Biochemist: The target is the site-specific recombinase XerC from Mycobacteriales: MTASPAISDADRIAAAQAYIDALASHDASKVPFAPGCTRVEVGLKTGFSGNHLRRSLNRGMQYRVIRSVTAPEFTIDGDTVRARFDLSTKPSLAGRRVGAHIDETFLIPADDPAGRAQIHHIRANIRPFLTR

The starting nanobody, numbered sequentially along its chain, is: QLQLVETGGGLVKPGGSLRLSCVVSGFTYSSYVMAWVRQAPGKELEWVSSIRSSDGSTYYEDSVKGRFTISTDNAKNTLYLQMSSLKPEDTAVYYCARGPDEGWPLFEGHWGQGTQVTVSS

Predicted starting complex, target first:
Amino acid sequence: MTASPAISDADRIAAAQAYIDALASHDASKVPFAPGCTRVEVGLKTGFSGNHLRRSLNRGMQYRVIRSVTAPEFTIDGDTVRARFDLSTKPSLAGRRVGAHIDETFLIPADDPAGRAQIHHIRANIRPFLTR
Amino acid sequence: QLQLVETGGGLVKPGGSLRLSCVVSGFTYSSYVMAWVRQAPGKELEWVSSIRSSDGSTYYEDSVKGRFTISTDNAKNTLYLQMSSLKPEDTAVYYCARGPDEGWPLFEGHWGQGTQVTVSS
């Protein structure tokens, strides 16, 4: 009875970091989405598969307004990696810039059958704010 | 250019009702999400409600659930927020946003000047 080696916390954090990097770079080629990965943002399902999420990050105009993301603070609880970070966007109408406080969880099991860290579900709480 | 204009705000007593409108002009997605967000004095923006055009799904922040109703009239390119049982804590400037249905629409960067709702005796 030999189980696959558990996937390290560092590898699971790296998977979540790859997603966060793609928000700003618009290159999701390295994001380890599971094929059935889903995403919910503020109660709204916005991601329907790994392929859909990759296309969305690569081509979505909503990500092109992101100027920067801050270094995330990660915590781990069971199969979940939680990230807290801020993003900023380009100025909107009337010169006010929208930022957001992001509190995001990633379902990344340590016992994934693929033997590597994969993202199965993303839940984002997004609290927008205005800057000067 | 995509433009969003919010109207329908005003002064109302607690327990009263208002209907907010958001008229959208310019570019229109074939499938979209619309959202209402609000900002109370001295507070950050707070998401209130969203609606997805493709399946009619609606979502509400817990404190407004059962009191507010989001809807659209696609023929008029108009989003509505029917507010009832209004409370002083609903006092805020209300903004609308539109974006594609695959992401959070506030990040598309377009929302109007807002409409003030004041709930006071």
């Amino acid at each position: 009875m030999t189980a696959s080696p558990a996937i390290s916390d560092a590898d699971r954090i790296a998977a979540a970091q790859a997603y966060i990097d793609a928000l700003a770079s618009h290159d999701a080629s390295k994001v380890p989405f599971a094929p059935g990965c889903t995403r919910v943002e503020v109660g709204l399902k916005t991601g329907f598969s790994g392929n859909h999420l990759r296309r969305s990050l690569n081509r979505g105009m909503q990500y092109r307004v992101i100027r920067s993301v801050t270094a995330p603070e990660f915590t781990i609880d069971g199969d979940t990696v939680r990230a807290r970070f801020d993003l900023s966007t380009k100025p909107s109408l009337a010169g006010r810039r929208v930022g957001a406080h992001i509190d995001e969880t990633f379902l990344i099991p340590a016992d994934d059958p693929a033997g590597r860290a994969q993202i199965h579900h993303i839940r984002a709480n997004i609290r927008p704010f205005l800057t000067r | 250019q995509l433009q969003l204009v919010e109207t329908g705000g005003g002064l109302v007593k607690p327990g009263g009702s208002l209907r907010l409108s958001c008229v959208v002009s310019g570019f229109t997605y074939s499938s979209y999400v619309m959202a209402w967000v609000r900002q109370a004095p001295g507070k950050e923006l707070e998401w209130v409600s969203s609606i997805r055009s493709s399946d009619g799904s609606t979502y509400y922040e817990d404190s407004v659930k059962g009191r507010f109703t989001i809807s659209t009239d696609n023929a008029k390119n108009t989003l509505y927020l029917q507010m009832s049982s209004l409370k002083p804590e609903d006092t805020a400037v209300y903004y609308c946003a539109r974006g594609p249905d695959e992401g959070w629409p506030l990040f598309e960067g377009h929302w109007g000047q807002g409409t003030q709702v004041t709930v006071s005796s």

Structural biologist: All structures and binding effects here are computed predictions, not experimental findings.

Biochemist: What do P100S and G103H in the binder's CDR3 do?

Structural biologist: The variant ranks lower than the start. Binder Pro100 and Gly103 only graze the target around Gln62, and the variant has no reliable pose. Proline's rigidity or glycine's flexibility may help shape the loop.

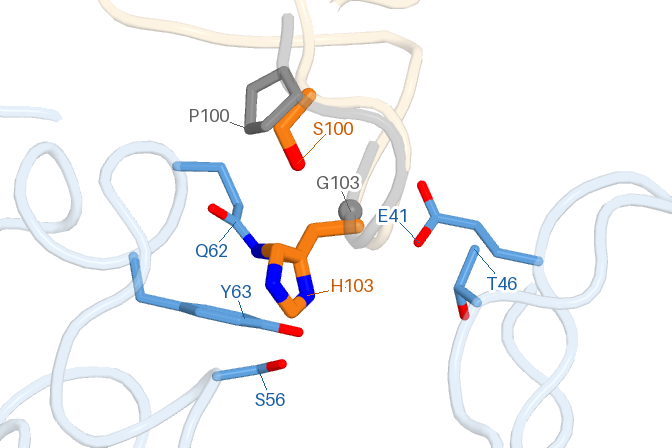
G103H and P100S near target Glu41, Thr46 and Gln62, with old side chains gray, new ones orange and target residues blue. These views use one predicted model apiece and draw its polar contacts as dashes; a bond that most other predictions lack is treated as absent in the text.

Biochemist: And W104Y with F107N, again from the start?

Structural biologist: Predicted affinity falls sharply. Binder Trp104 rests against target Val42 and Ile126, and binder Phe107 against target Leu87, Thr89, Ala100 and Ile126. Smaller, more polar replacements probably cover this greasy surface poorly.

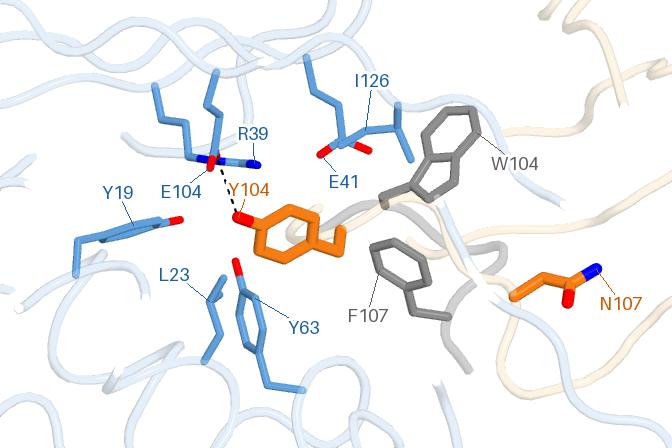
W104Y and F107N, with target Tyr19, Tyr63 and Ile126.

Biochemist: What about S53N in CDR2, with E102D, P105I and G109L in CDR3?

Structural biologist: That ranks higher and becomes the running best. The pose shifts: binder Asp102 keeps a backbone hydrogen bond to target Arg39 and adds bonds to Ser56 and Gln62. Binder Ile105 and Leu109 make only glancing contact, and Asn53 nothing steady. Binder Trp104 trades target Val42 for Leu87 and gains a backbone bond to Glu41. The shorter acid may fit better, but no substitution is isolated.

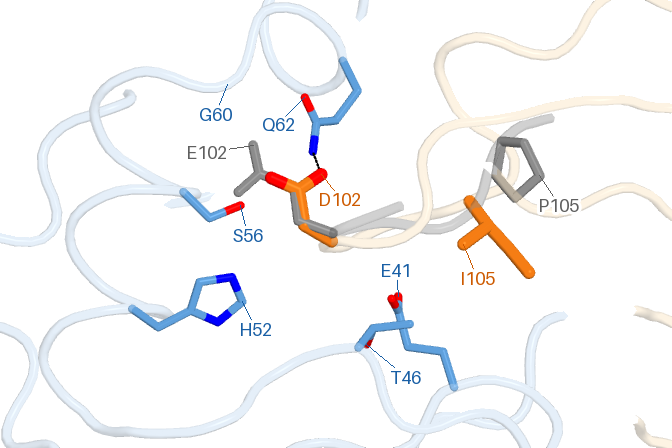
E102D and P105I beside target Glu41, Thr46, Ser56 and Gln62.

Biochemist: Building on that, how do S57R, Y59R and L106I fare?

Structural biologist: They rank far lower. In the binder's CDR2, Tyr59 lies across target Val42, Gly43 and Leu44, while binder Ser57 brushes that leucine. Two arginines plausibly suit this nonpolar patch badly, though binder Leu106's contact with target Pro128 may also suffer.

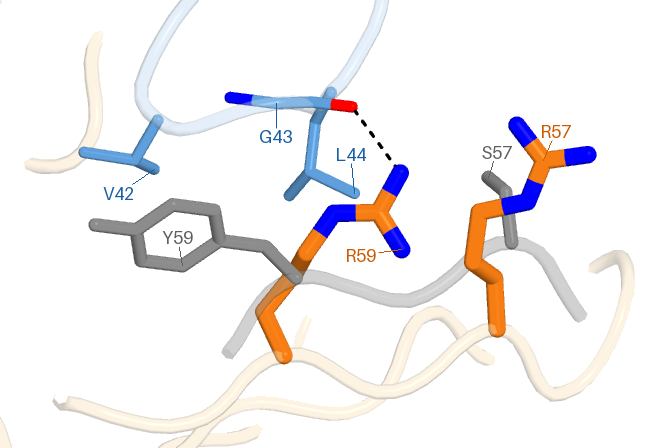
Y59R and S57R by target Val42, Gly43 and Leu44.

Biochemist: The next step combines P100Y, W104L, I105T and F107I.

Structural biologist: Predicted affinity falls steeply, and no dependable pose emerges. In the running best, binder Trp104 contacts target Tyr63, Leu87 and Ile126, while binder Pro100 and Phe107 meet target Gln62. Leucine may be too small to replace the indole ring.

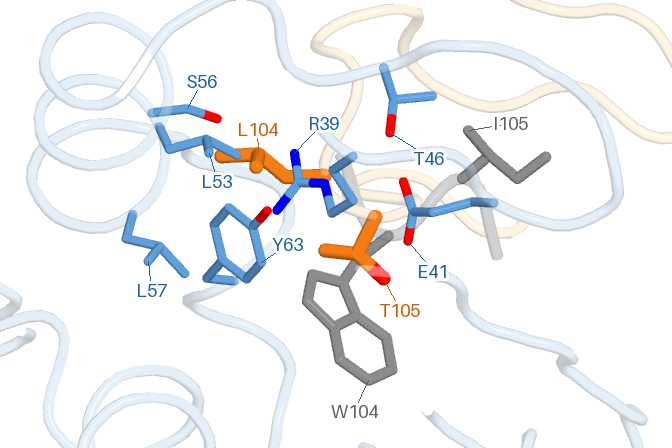
W104L and I105T laid onto the earlier design's pose, with target Glu41, Thr46 and Tyr63.

Biochemist: What about just G99T and P100Y?

Structural biologist: The pair ranks far lower. Binder Gly99 has no steady contact, and Pro100 leans on target Gln62. Replacing both could reshape the base of CDR3, but the variant's placement is too uncertain to tell.

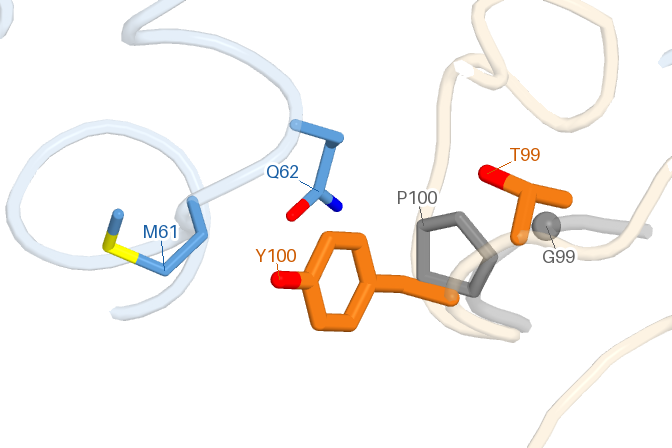
P100Y and G99T near target Met61 and Gln62.

Biochemist: And R52Q, W104I, F107Y and E108Y?

Structural biologist: There is a large fall in predicted affinity. Binder Arg52 hydrogen-bonds to the backbone of target Lys45, which glutamine may not reach. Isoleucine probably cannot match binder Trp104's broad packing either.

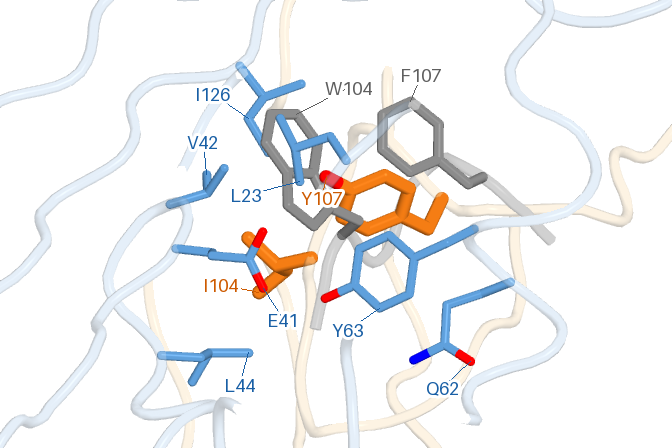
W104I and F107Y superimposed on the earlier design's pose, with target Gln62, Tyr63 and Ile126.

Biochemist: How about V33E in CDR1, with D102A, G103K and I105K?

Structural biologist: That ranks far below the running best. Binder Val33 sits against target Leu44, an unlikely partner for a charge. Alanine cannot make binder Asp102's side-chain bond to target Gln62, and two lysines may crowd the loop.

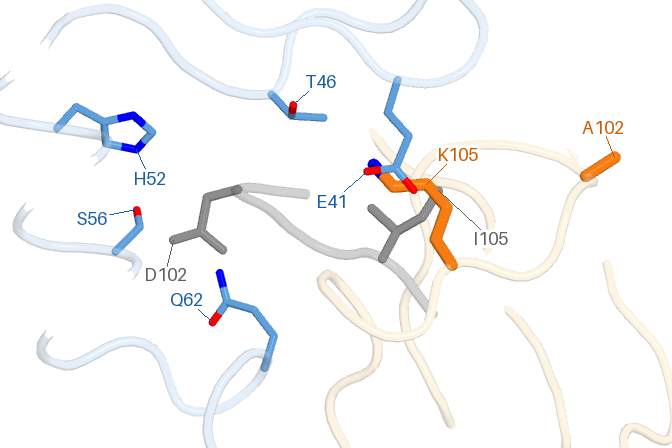
I105K and D102A among target Glu41, Thr46, Ser56 and Gln62.

Biochemist: What happens with P100Y and D101E?

Structural biologist: Predicted affinity falls. Binder Tyr100 meets target Gln62 as proline did, and binder Glu101 still just skims target Lys45 and Thr46. Binder Asp102 swaps a backbone bond from target Arg39 to Gln62, and binder Trp111 gains target Leu93. These contacts don't clearly explain the loss.

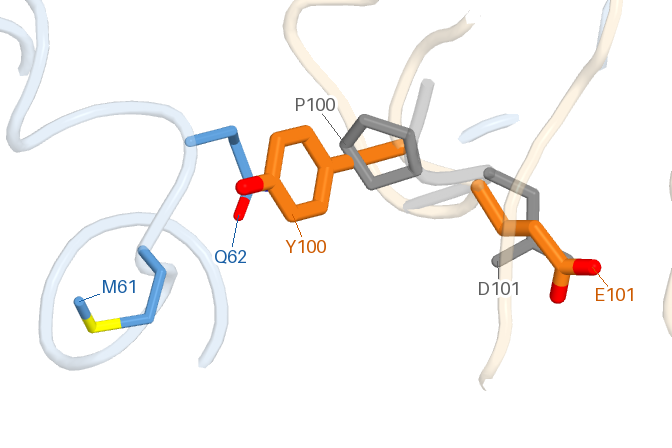
P100Y and D101E alongside target Met61 and Gln62.

Biochemist: And G103Y with W104V?

Structural biologist: They rank much lower. Binder Gly103 bonds through its backbone to target Gln62, which a bulky ring might disturb. Valine also offers far less surface than tryptophan to target Tyr63, Leu87 and Ile126.

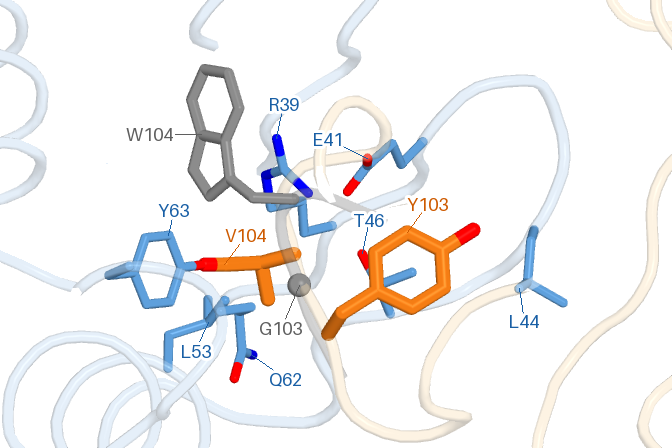
W104V and G103Y near target Glu41, Gln62 and Tyr63.

Biochemist: What do M34D, W104F and I105V give?

Structural biologist: A lower rank, with no trustworthy pose. Phenylalanine keeps binder position 104 aromatic but is smaller. Binder Met34 has no steady target contact and usually points into a nanobody's core, so aspartate might unsettle the fold.

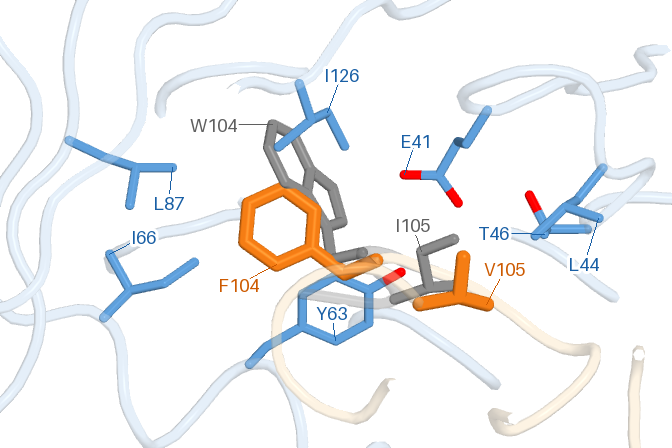
W104F and I105V, with target Tyr63, Leu87 and Ile126.

Biochemist: How about V33I and G99T?

Structural biologist: Predicted affinity rises, making this the running best. Binder Ile33 contacts target Leu44 as valine did, and binder Thr99 finds no steady partner. Snugger packing or a stiffer loop is possible, but the contacts leave the gain unexplained.

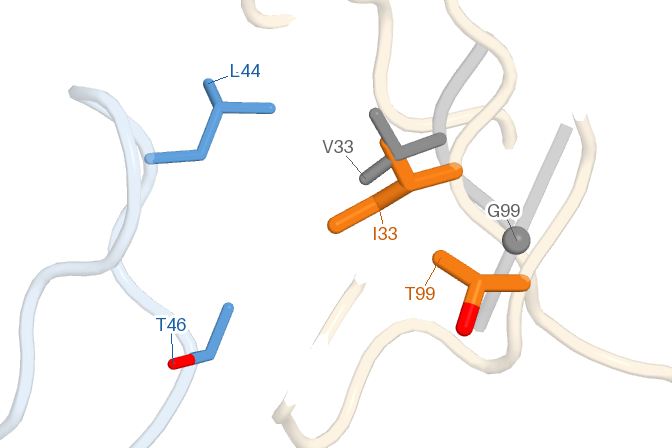
V33I and G99T by target Leu44 and Thr46.

Biochemist: From there, what about P100Y, D101E and F107I?

Structural biologist: The design ranks far lower. Binder Tyr100 adds target Met61 to its Gln62 contact, and binder Ile107 meets target Ile66, where phenylalanine only grazed Val65. However, hydrogen bonds from binder Trp47 to target Ile126 and from binder Asp102 to target Arg39 disappear, perhaps outweighing the gains.

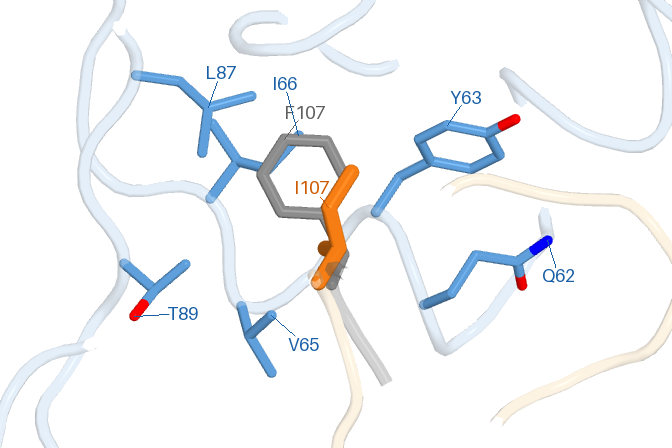
F107I among target Val65, Ile66 and Leu87.

Biochemist: And D102N with F107L?

Structural biologist: Predicted affinity falls a long way. Binder Asp102 bonds to target Arg39, Ser56 and Gln62, whereas binder Phe107 hardly reaches the target. A neutral amide may weaken that polar network, though either substitution could be responsible.

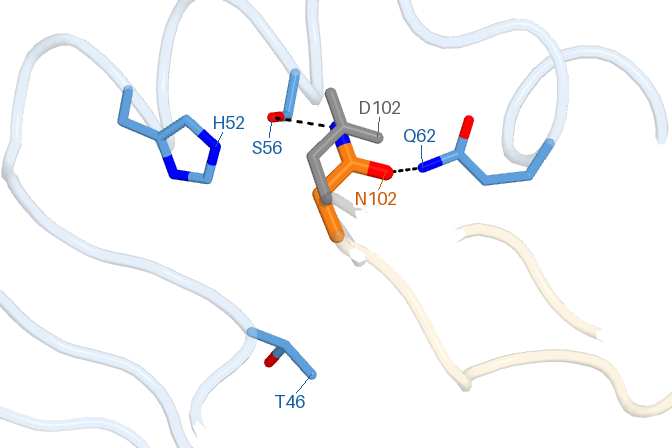
D102N beside target His52, Ser56 and Gln62.

Biochemist: What comes of S57L, D102L, W104M and E108L?

Structural biologist: A far lower rank. Leucine cannot reproduce binder Asp102's side-chain hydrogen bonds, and methionine lacks the flat ring that rests on target Tyr63 and Leu87. Binder Ser57 and Glu108 have only marginal contacts to lose.

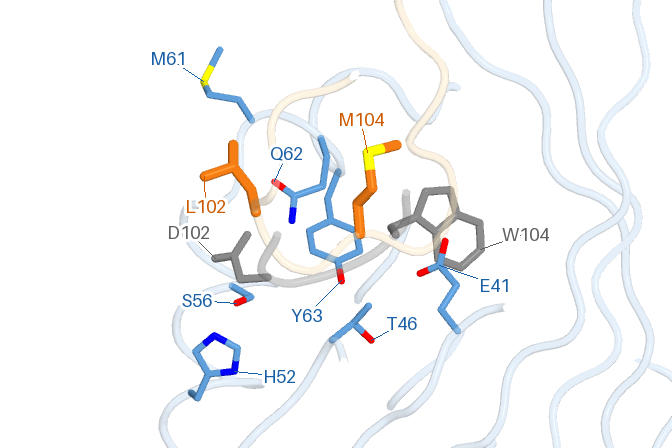
W104M and D102L near target Ser56, Gln62 and Tyr63.

Biochemist: How do M34D, P100Y and F107I fare?

Structural biologist: Predicted affinity falls heavily, and the pose is uncertain. Binder Pro100's contact with target Gln62 is at stake, and a charge at binder position 34 may again disturb the fold.

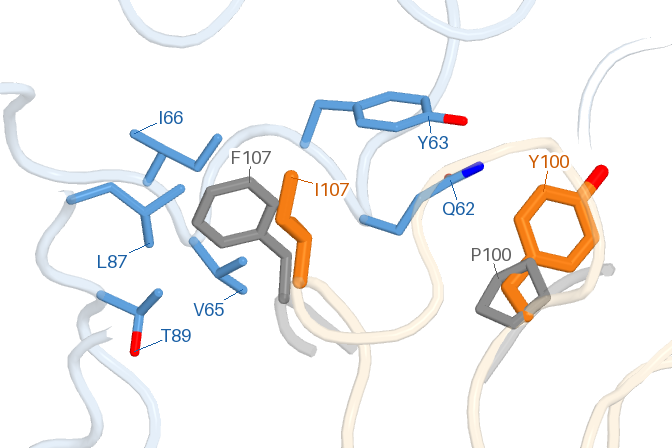
F107I and P100Y, with target Gln62, Val65 and Leu87.

Biochemist: And P100Y, F107I and E108F?

Structural biologist: This ranks far higher and becomes the running best. In a shifted pose, binder Tyr100 rests on target Met61 instead of Gln62, and binder Ile107 reaches target Leu87. Binder Phe108 only skims target Val65, Pro91 and Pro128. Binder Trp104 now packs against and hydrogen-bonds to target Tyr19, and binder Asp102 bonds to target His52, although binder Ile33, Trp47 and Tyr59 each lose a contact.

P100Y and F107I ranked far lower alongside D101E or M34D, so their value seems to depend on context. Phe108 may encourage the new pose, but it is never tested alone.

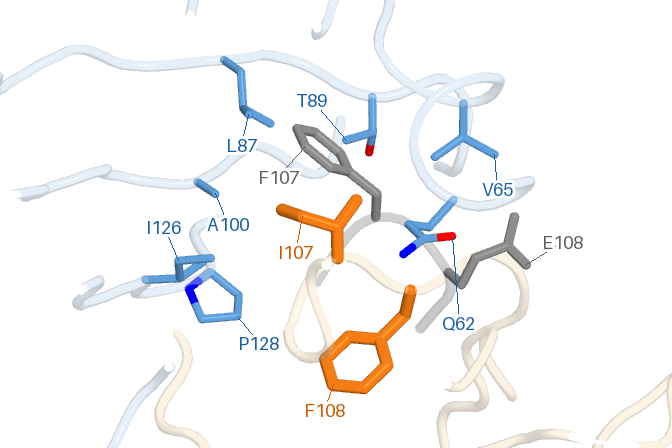
F107I and E108F among target Val65, Leu87 and Pro128.

Biochemist: On that design, what do R52I and I105N do?

Structural biologist: Predicted affinity falls sharply. Binder Arg52 now only brushes target Leu44 and Lys45, but binder Ile105 nestles against target Glu41, Leu44 and Thr46. Polar asparagine probably fills that space poorly, though the variant cannot be placed reliably.

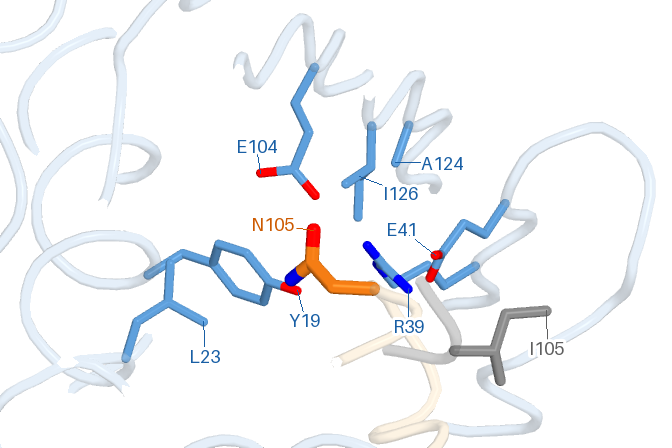
I105N laid onto the earlier design's pose, with target Tyr19, Arg39 and Glu41.

Biochemist: Which design is best overall?

Structural biologist: The one carrying V33I, S53N, G99T, P100Y, E102D, P105I, F107I, E108F and G109L. It ranks far higher than the start, with a confidently predicted interface: QLQLVETGGGLVKPGGSLRLSCVVSGFTYSSYIMAWVRQAPGKELEWVSSIRNSDGSTYYEDSVKGRFTISTDNAKNTLYLQMSSLKPEDTAVYYCARTYDDGWILIFLHWGQGTQVTVSS

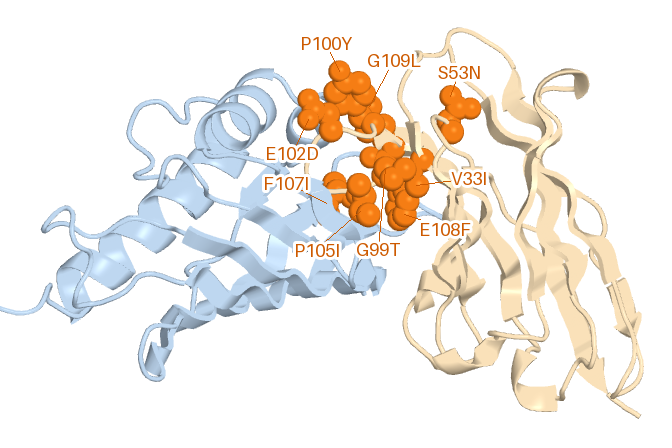
The final complex, with the target pale blue, the binder pale orange and side chains that differ from the start as orange spheres.

Biochemist: So what does this target want from a binder?

Structural biologist: The predictions favor a largely hydrophobic CDR3 anchored by tryptophan at 104, which contacts target Tyr19, Leu23, Tyr63 and Ile126, among others. They also favor aspartate at binder 102, bonding to target His52 and, through its backbone, to Ser56 and Gln62. Aliphatic binder residues at 105 and 106 cover the target strand around Glu41 and make backbone bonds to it. Binder Tyr100 and Leu109 cover target Met61, and binder Ile107 meets target Leu87.

The framework contributes too: binder Glu44 bonds to target His101, binder Leu45 lies on target Pro128 to Leu130, and binder Tyr95 and Trp111 meet target Leu93.

The predictions argue against replacing binder Trp104 or Gly103, removing Asp102's acid, making position 105 polar, or putting charges beside target Leu44 or at binder position 34. Every step combines substitutions, so these single-position preferences remain inferences.